Target: Anthranilate 1,2-dioxygenase ferredoxin subunit

Target sequence: MTEATLAEWHPLGAIDEFTEDEPAARVAGQKPIAVFRIGDELFAMHDLCSHGHARLSEGYVEDGCVECPLHQGLIDIRTGAPKCAPITEPVRVYPIRIVDGQVEVNVG

Starting minibinder sequence: SNDNIADRELLKQVFLQNKKTGEFLLAHVWKVTEKGEVTYEVFVVEKNKKGEYKDSDFKFDTEAEAMAEFKKKEEEFKKAHQ

Predicted structure:
């Protein structure tokens, strides 16, 4: 599919909008994105959990994992790896870049 | 200042799972650019038969080294679960 090579970087906001205190919910290319900050690193993943009934951006974060607020499954923030039942499949992760203080994500 | 935030590009990933035992391997290769310096990171998450998780993080100066580590993990899992 040639349109897949046209996936573009989407702005998510200025760097200082992203803190360790809580994840951020954003939309890029009509895709719901959760953004997490761990120290000086940012990680982006698909925000929907539980067939769209929950958002990982609303989940509890501890020790590099996020807990789905509905079923308490744990997902590794850096990789999207499942870390606890009931999650058995990875969550999709997305590249991030910084352009002039703006955080951007590639959802293609 | 937030000038320490790195660009991260996902170069390769794999998820392999033995659905009968719940064992899995998830591995990523990232190209990380921070202040003009490029490094390559391999993130690995493994789950064994006992349900125990092992996280491994590797940093390399070259893409080739990172891809070699990635391939090593992938082949080890495939061999163990043939």
């Amino acid at each position: 599919m040639t349109e897949a090579t046209l996936a573009e970087w989407h702005p998510l906001g200025a760097i200082d909008e992203f803190t360790e205190d809580e994840p951020a919910a954003r939309v890029a290319g009509q895709k719901p994105i959760a953004v997490f900050r761990i120290g000086d690193e940012l990680f982006a993943m698909h925000d929907l959990c539980s067939h769209g009934h929950a958002r990982l951006s609303e989940g509890y974060v501890e020790d590099g994992c996020v807990e789905c607020p509905l079923h308490q499954g744990l997902i590794d923030i850096r990789t999207g790896a499942p870390k606890c039942a009931p999650i058995t499949e990875p969550v999709r992760v997305y590249p991030i870049r910084i352009v002039d203080g703006q955080v951007e994500v590639n959802v293609g | 200042s937030n000038d320490n935030i790195a660009d991260r590009e996902l170069l390769k990933q794999v998820f392999l799972q033995n659905k009968k035992t719940g064992e899995f391997l998830l591995a990523h290769v990232w190209k990380v650019t921070e202040k003009g310096e490029v490094t390559y990171e391999v993130f690995v998450v493994e789950k064994n038969k006992k349900g125990e998780y092992k996280d491994s993080d590797f940093k390399f100066d070259t893409e080739a080294e990172a891809m070699a580590e990635f391939k090593k993990k992938e082949e080890e899992f495939k061999k163990a679960h043939q």

Every structure and outcome here is a computational prediction, and none comes from an experiment.

## Trial 1: A6L

A6L, in a loop near the binder's N terminus, is predicted to impair binding. Neither the starting design nor this variant can be placed reliably on the target, so there are no contacts to explain the cost of the larger side chain. The starting design remains the parent.

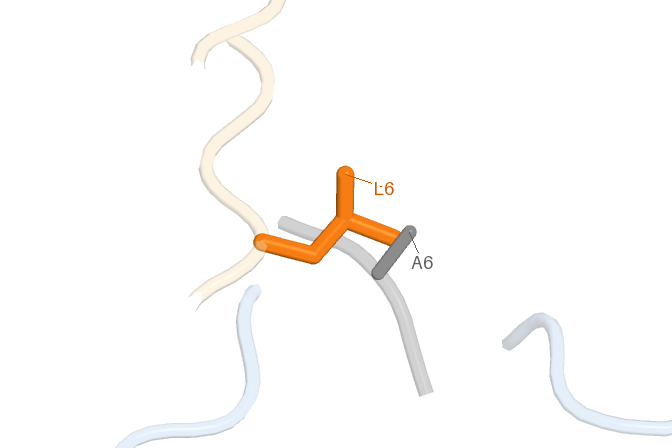
Close-up of A6L, with the old side chain gray and the new one orange; target residues, blue in other close-ups, are too distant to be drawn. Each close-up shows one of several predicted models, with close polar atoms joined by dashes; some don't hold up in repeat predictions, and the text doesn't count them.

## Trial 2: W30K

W30K, on the binder's second strand, underperforms in silico and is dropped. It trades a broad aromatic surface for a flexible, charged side chain. With the placement uncertain both before and after, the loss cannot be traced to any particular contact.

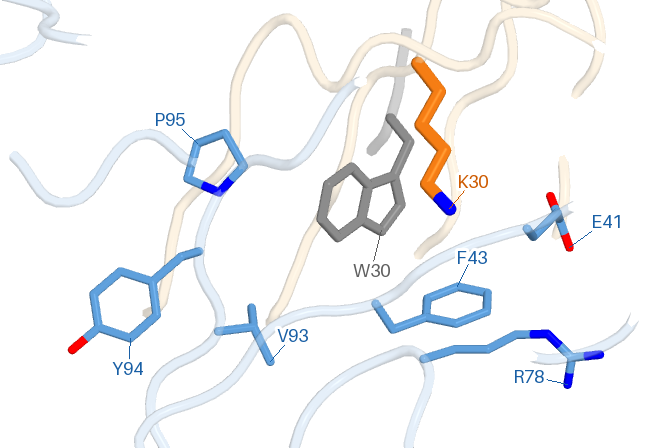
W30K, shown with target E41, F43, R78, V93, Y94 and P95.

## Trial 3: E34F

E34F, further along the second strand, gives a far better predicted binder. The design now takes up a defined position, with F34 resting against target D40. A glutamate there would put one carboxylate near another, so the gain may come from removing repulsion, from adding the ring's contact, or from both. E34F is carried forward in the new parent.

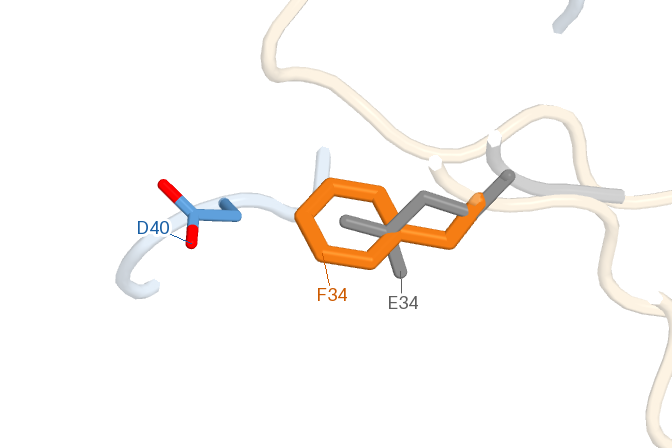
E34F, shown with target D40.

## Trial 4: L26R

L26R, also on the second strand, is predicted to impair binding severely. In the parent, L26 sits against target T79, A81 and P90, a largely nonpolar patch formed by loop residues. The arginine variant has no dependable binding position, probably because its long, charged side chain is a poor match for that patch. L26 stays.

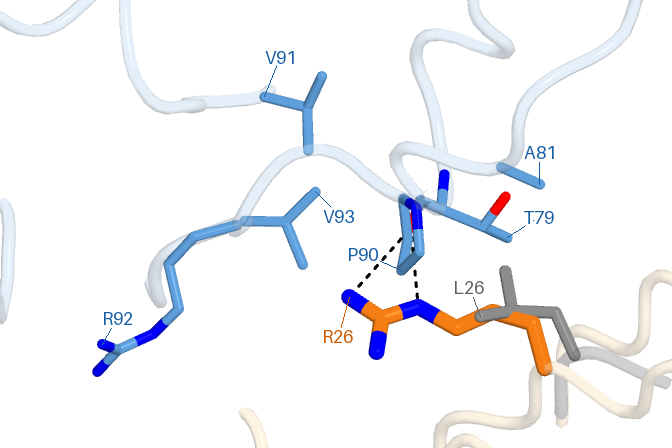
L26R, shown with target T79, A81, P90, V91, R92 and V93.

## Trial 5: F24W+L26S+F43L

F24W+L26S+F43L, spanning the second and third strands, underperforms the parent by a wide margin in silico. W24 keeps the phenylalanine's contact with target P82 and adds A81, while binder L43 meets target R78 and T79 as its predecessor does. S26 only grazes target T79 and A81 and no longer reaches P90.

Elsewhere, binder W30 gains contact with target P95 and binder Y53 forms a hydrogen bond to the target K83 backbone, but binder Q17 loses its bond to the target T88 backbone. The thinner packing at position 26 is a plausible cause, though this trial cannot separate the mutations. The parent is unchanged.

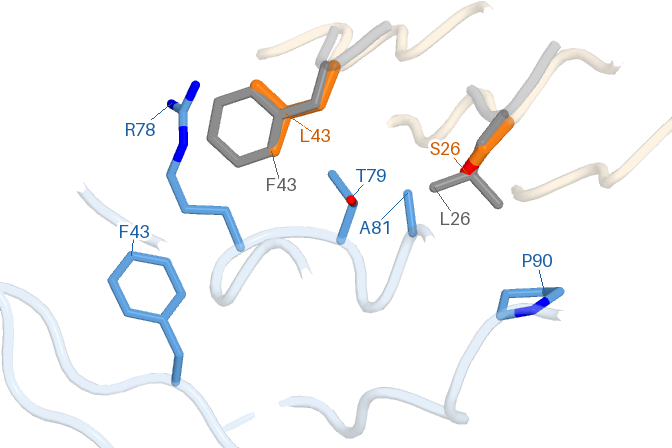
F43L and L26S, shown with target F43, R78, T79, A81 and P90.

## Trial 6: D7F

D7F, on the first strand, makes a poorer predicted binder. Binder D7 lies against target R97 and hydrogen-bonds to the backbone of I98. F7 touches target W9, I96 and R97, but its ring cannot make that bond. The wider contact apparently fails to repay the loss of a well-placed polar interaction, and D7 is retained.

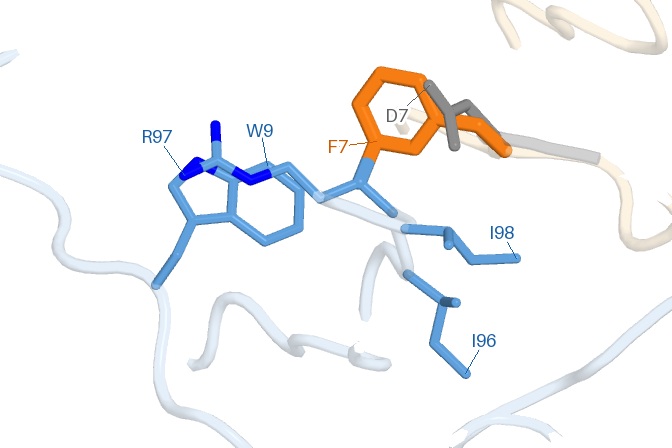
D7F, shown with target W9, I96, R97 and I98.

## Trial 7: D55G

With D55G, on the fourth strand, predicted binding is greatly impaired. Binder D55 forms a salt bridge with target K83, despite lying near the negative charge of target D76. The glycine variant cannot be positioned with confidence. Losing the bridge may be responsible, and glycine may also loosen the strand. The parent keeps D55.

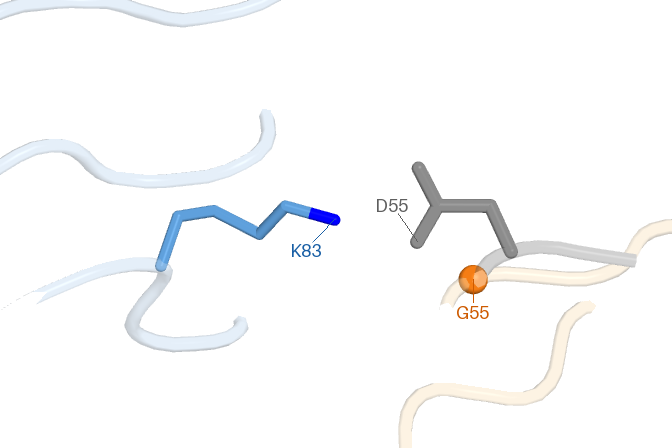
D55G, shown with target K83.

## Trial 8: A6K+K19Y+F34K

A6K+K19Y+F34K, which alters two loops and the second strand, is a much poorer predicted binder and is set aside. K6 preserves the alanine's main-chain hydrogen bond with target D40 and adds packing and a salt bridge with target E41. Y19 brushes target E89, where K19 has no lasting contact. K34 replaces the ring's packing against target D40 with a salt bridge.

These contacts look favorable and do not explain the result, nor can any one mutation be blamed. New salt bridges alone are no assurance of a better design.

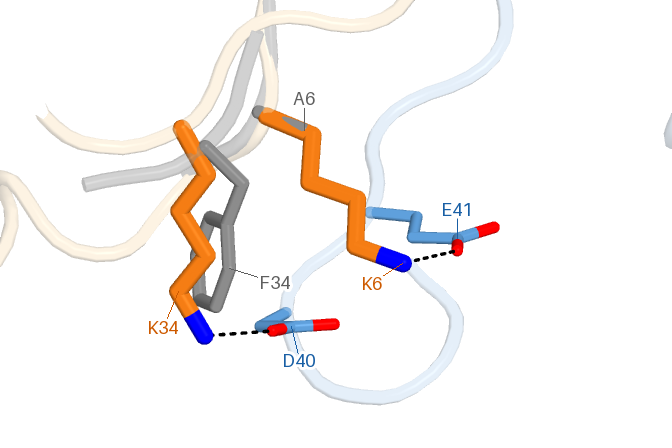
A6K and F34K, shown with target D40 and E41.

## Trial 9: W30F

W30F, on the second strand, is predicted to impair binding sharply. The parent's W30 leans on target V93, whereas the phenylalanine variant finds no reliable placement. Since lysine also fares worse here, the position seems to need something particular to tryptophan, perhaps the reach of its larger ring system. W30 stays.

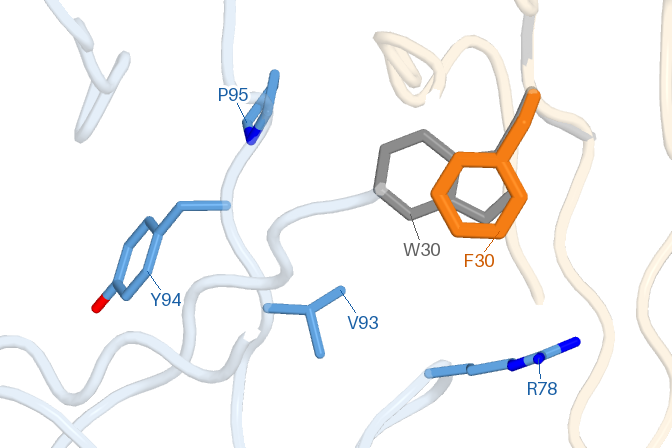
W30F, with the variant laid onto the parent's pose, beside target R78, V93, Y94 and P95.

## Trial 10: F43L

F43L alone, on the binder's third strand, far outperforms the parent in silico. Both side chains contact target R78 and T79, so the partners do not account for the gain. Leucine may simply fit this loop more comfortably than a rigid ring. The result also suggests that the loss in trial 5 involves F24W, L26S or both. The parent now carries E34F+F43L.

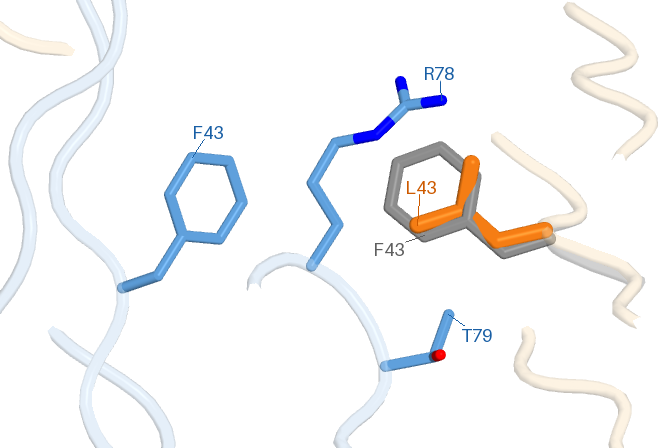
Binder F43L, shown with the target's own F43, R78 and T79.

## Trial 11: Y53F

Y53F, on the fourth strand, leaves predicted binding about the same. Binder Y53 lies along target K83 and C84, while F53 keeps only the K83 contact. The hydroxyl and the contact with C84 therefore appear to contribute little. The mutation is not adopted in this trial.

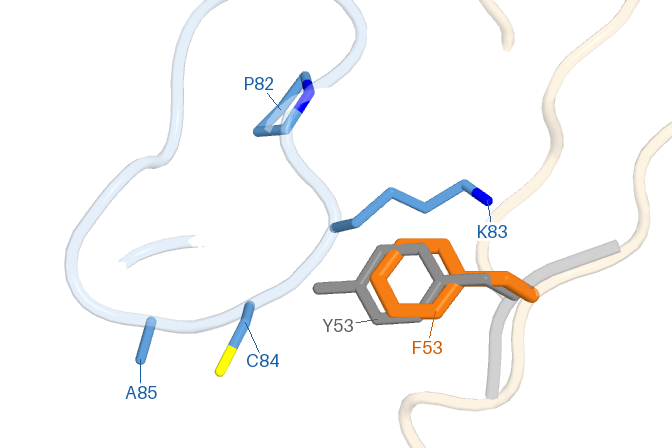
Y53F, shown with target P82, K83, C84 and A85.

## Trial 12: F34N

F34N, on the second strand, performs about level with the parent in silico. N34 makes only glancing contact with target D40, yet giving up the ring's packing costs almost nothing. This suggests that the large gain from E34F owes more to removing a negative charge near D40 than to adding an aromatic group. The parent keeps F34.

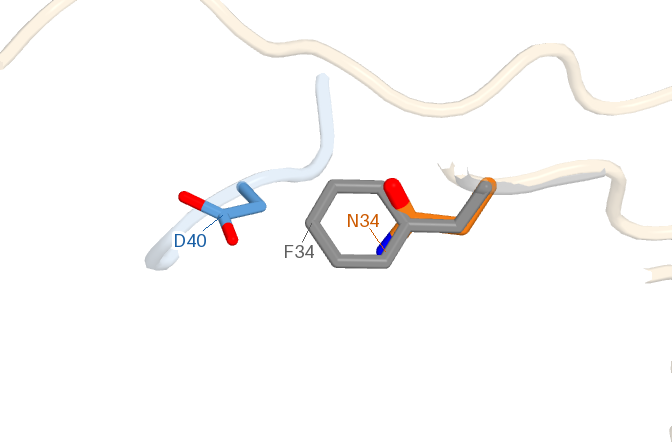
F34N, shown with target D40.

## Trial 13: N2R+A6N+R8L

N2R+A6N+R8L, in the N-terminal loop and first strand, yields a far poorer predicted binder and is discarded. In the parent, N2 only skims target I15, and A6 shares a main-chain hydrogen bond with target D40. Binder R8 forms a salt bridge with target E41, rests on target F43 and pairs its backbone with that of target I96.

The variant has no trustworthy placement. Leucine cannot replace the salt bridge, making R8L a reasonable suspect, but its effect is not isolated.

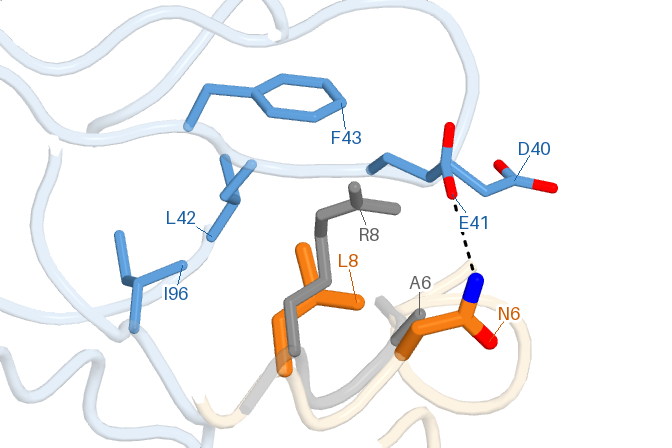
R8L and A6N, shown with target D40, E41, L42, F43 and I96.

## Trial 14: D7L+F15L+D57A

D7L+F15L+D57A, on the first and fourth strands, is predicted to impair binding heavily. The parent's D7 touches target R97 and bonds to the I98 backbone, its F15 covers target P90, and its D57 forms a salt bridge with target R78. With both carboxylates and the ring gone, the binder's position becomes uncertain. Any of these losses could contribute, and none of the mutations is kept.

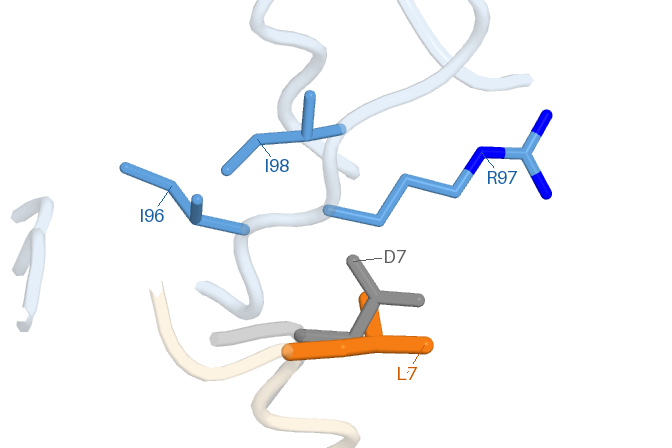
D7L, shown with target I96, R97 and I98.

## Trial 15: L26Y

L26Y, on the second strand, strongly underperforms in silico. Tyrosine reaches the same target residues as leucine, T79, A81 and P90, so no missing partner explains the drop. Taken with arginine, and with serine in a combined mutation, it suggests that this patch prefers a medium-sized aliphatic side chain. L26 remains.

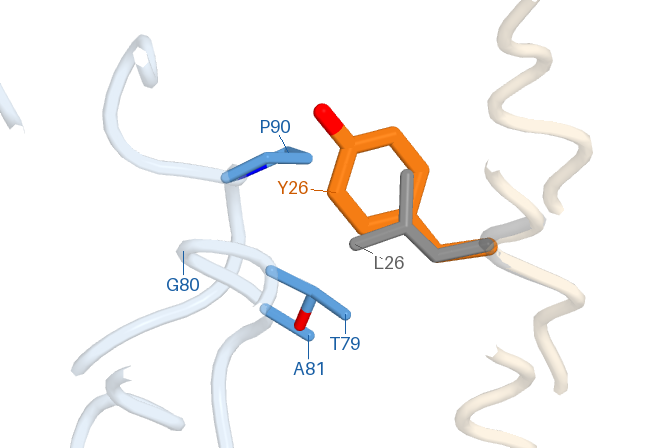
L26Y, shown with target T79, G80, A81 and P90.

## Trial 16: F15L

On its own, F15L on the first strand gives a much poorer predicted binder. L15 still meets target P90, but other contacts shift. Binder Q17 loses its hydrogen bond to the target T88 backbone, binder Y53 exchanges target C84 for P82, and binder W30 gains target P95.

The same Q17 and W30 changes accompany the loss in trial 5, so full packing around target P90 may help seat the whole sheet. F15L could also account for much of the loss in trial 14. The parent keeps F15.

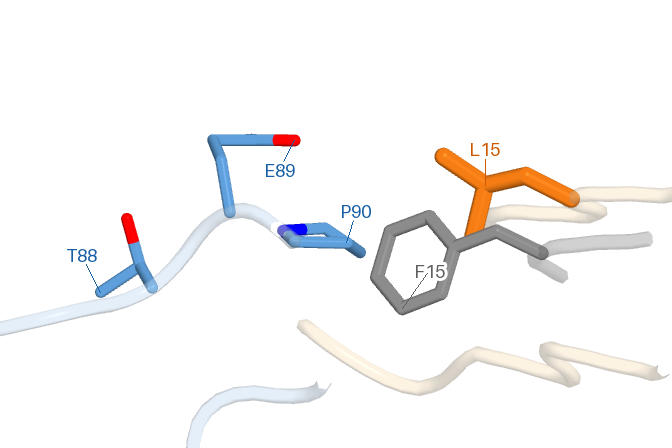
F15L, shown with target T88, E89 and P90.

## Trial 17: N4S+H28Q+Y53F

N4S+H28Q+Y53F, in the N-terminal loop and the second and fourth strands, is predicted to improve binding. S4 lightly touches target I15 as well as the D40 that N4 grazes. Q28 keeps the histidine's packing against target T79 and adds a hydrogen bond to its backbone. F53 again holds target K83 and gives up C84. Elsewhere, binder E41 gains a salt bridge with target R78.

Because Y53F alone is about neutral and S4 makes little contact, the new Q28 bond and the added bridge are plausible sources of the gain, though neither N4S nor H28Q is tested alone. All three mutations are carried forward.

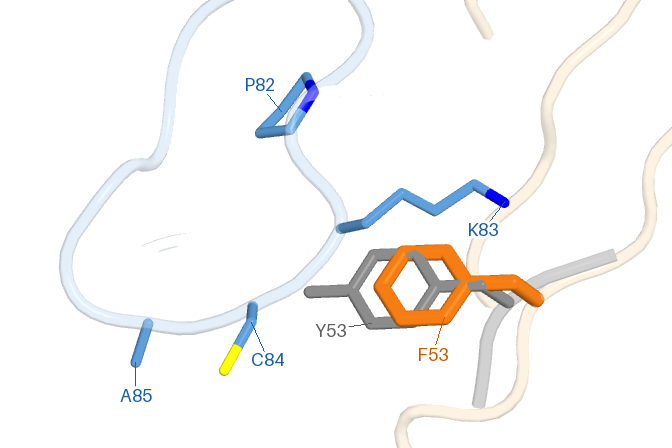
Y53F, shown with target P82, K83, C84 and A85.

## The final design

The best design carries N4S+H28Q+E34F+F43L+Y53F. It is a far better predicted binder than the starting design, and its interface is modelled with confidence.

Final sequence: SNDSIADRELLKQVFLQNKKTGEFLLAQVWKVTFKGEVTYEVLVVEKNKKGEFKDSDFKFDTEAEAMAEFKKKEEEFKKAHQ

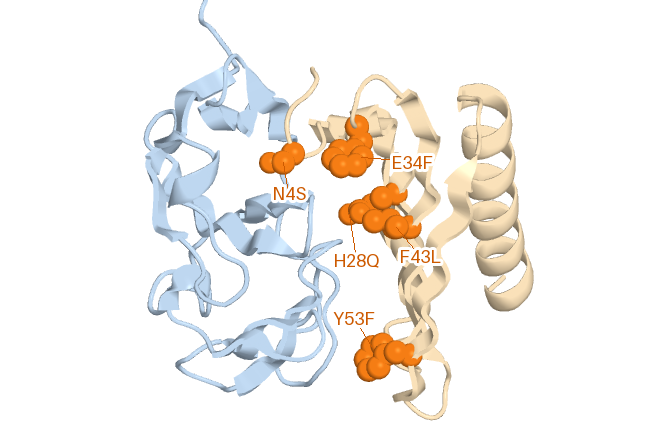
The whole final complex, with the target pale blue, the binder pale orange and the side chains that differ from the start as orange spheres.

## What this target wants from a binder

The predictions favor closely fitted nonpolar side chains along the target loop from R78 to P95. The best supported binder choices are phenylalanine at 15 against target P90, leucine at 26 against T79, A81 and P90, tryptophan at 30 against V93, and leucine at 43 against R78 and T79. Either tyrosine or phenylalanine serves at 53. Binder I5, F24 and V45 add further packing, though none is tested alone.

Around this core, the predictions favor aspartate at binder 7 for the target I98 backbone and at binder 55 for target K83. The final model also pairs binder R8 with target E41, and binder E41 and D57 with target R78. Binder A6, R8, Q17 and Q28 hydrogen-bond to the target backbone at D40, I96, T88 and T79, respectively. The separate value of these further interactions is less certain.

The predictions disfavor glutamate at binder 34 near target D40, where neutral phenylalanine and asparagine do about equally well. They also argue against shrinking binder 15 or 30, putting a charged or bulky aromatic side chain at 26, restoring the ring at 43, or removing the carboxylates at 7 and 55. On this surface, side-chain fit appears to matter more than adding contacts.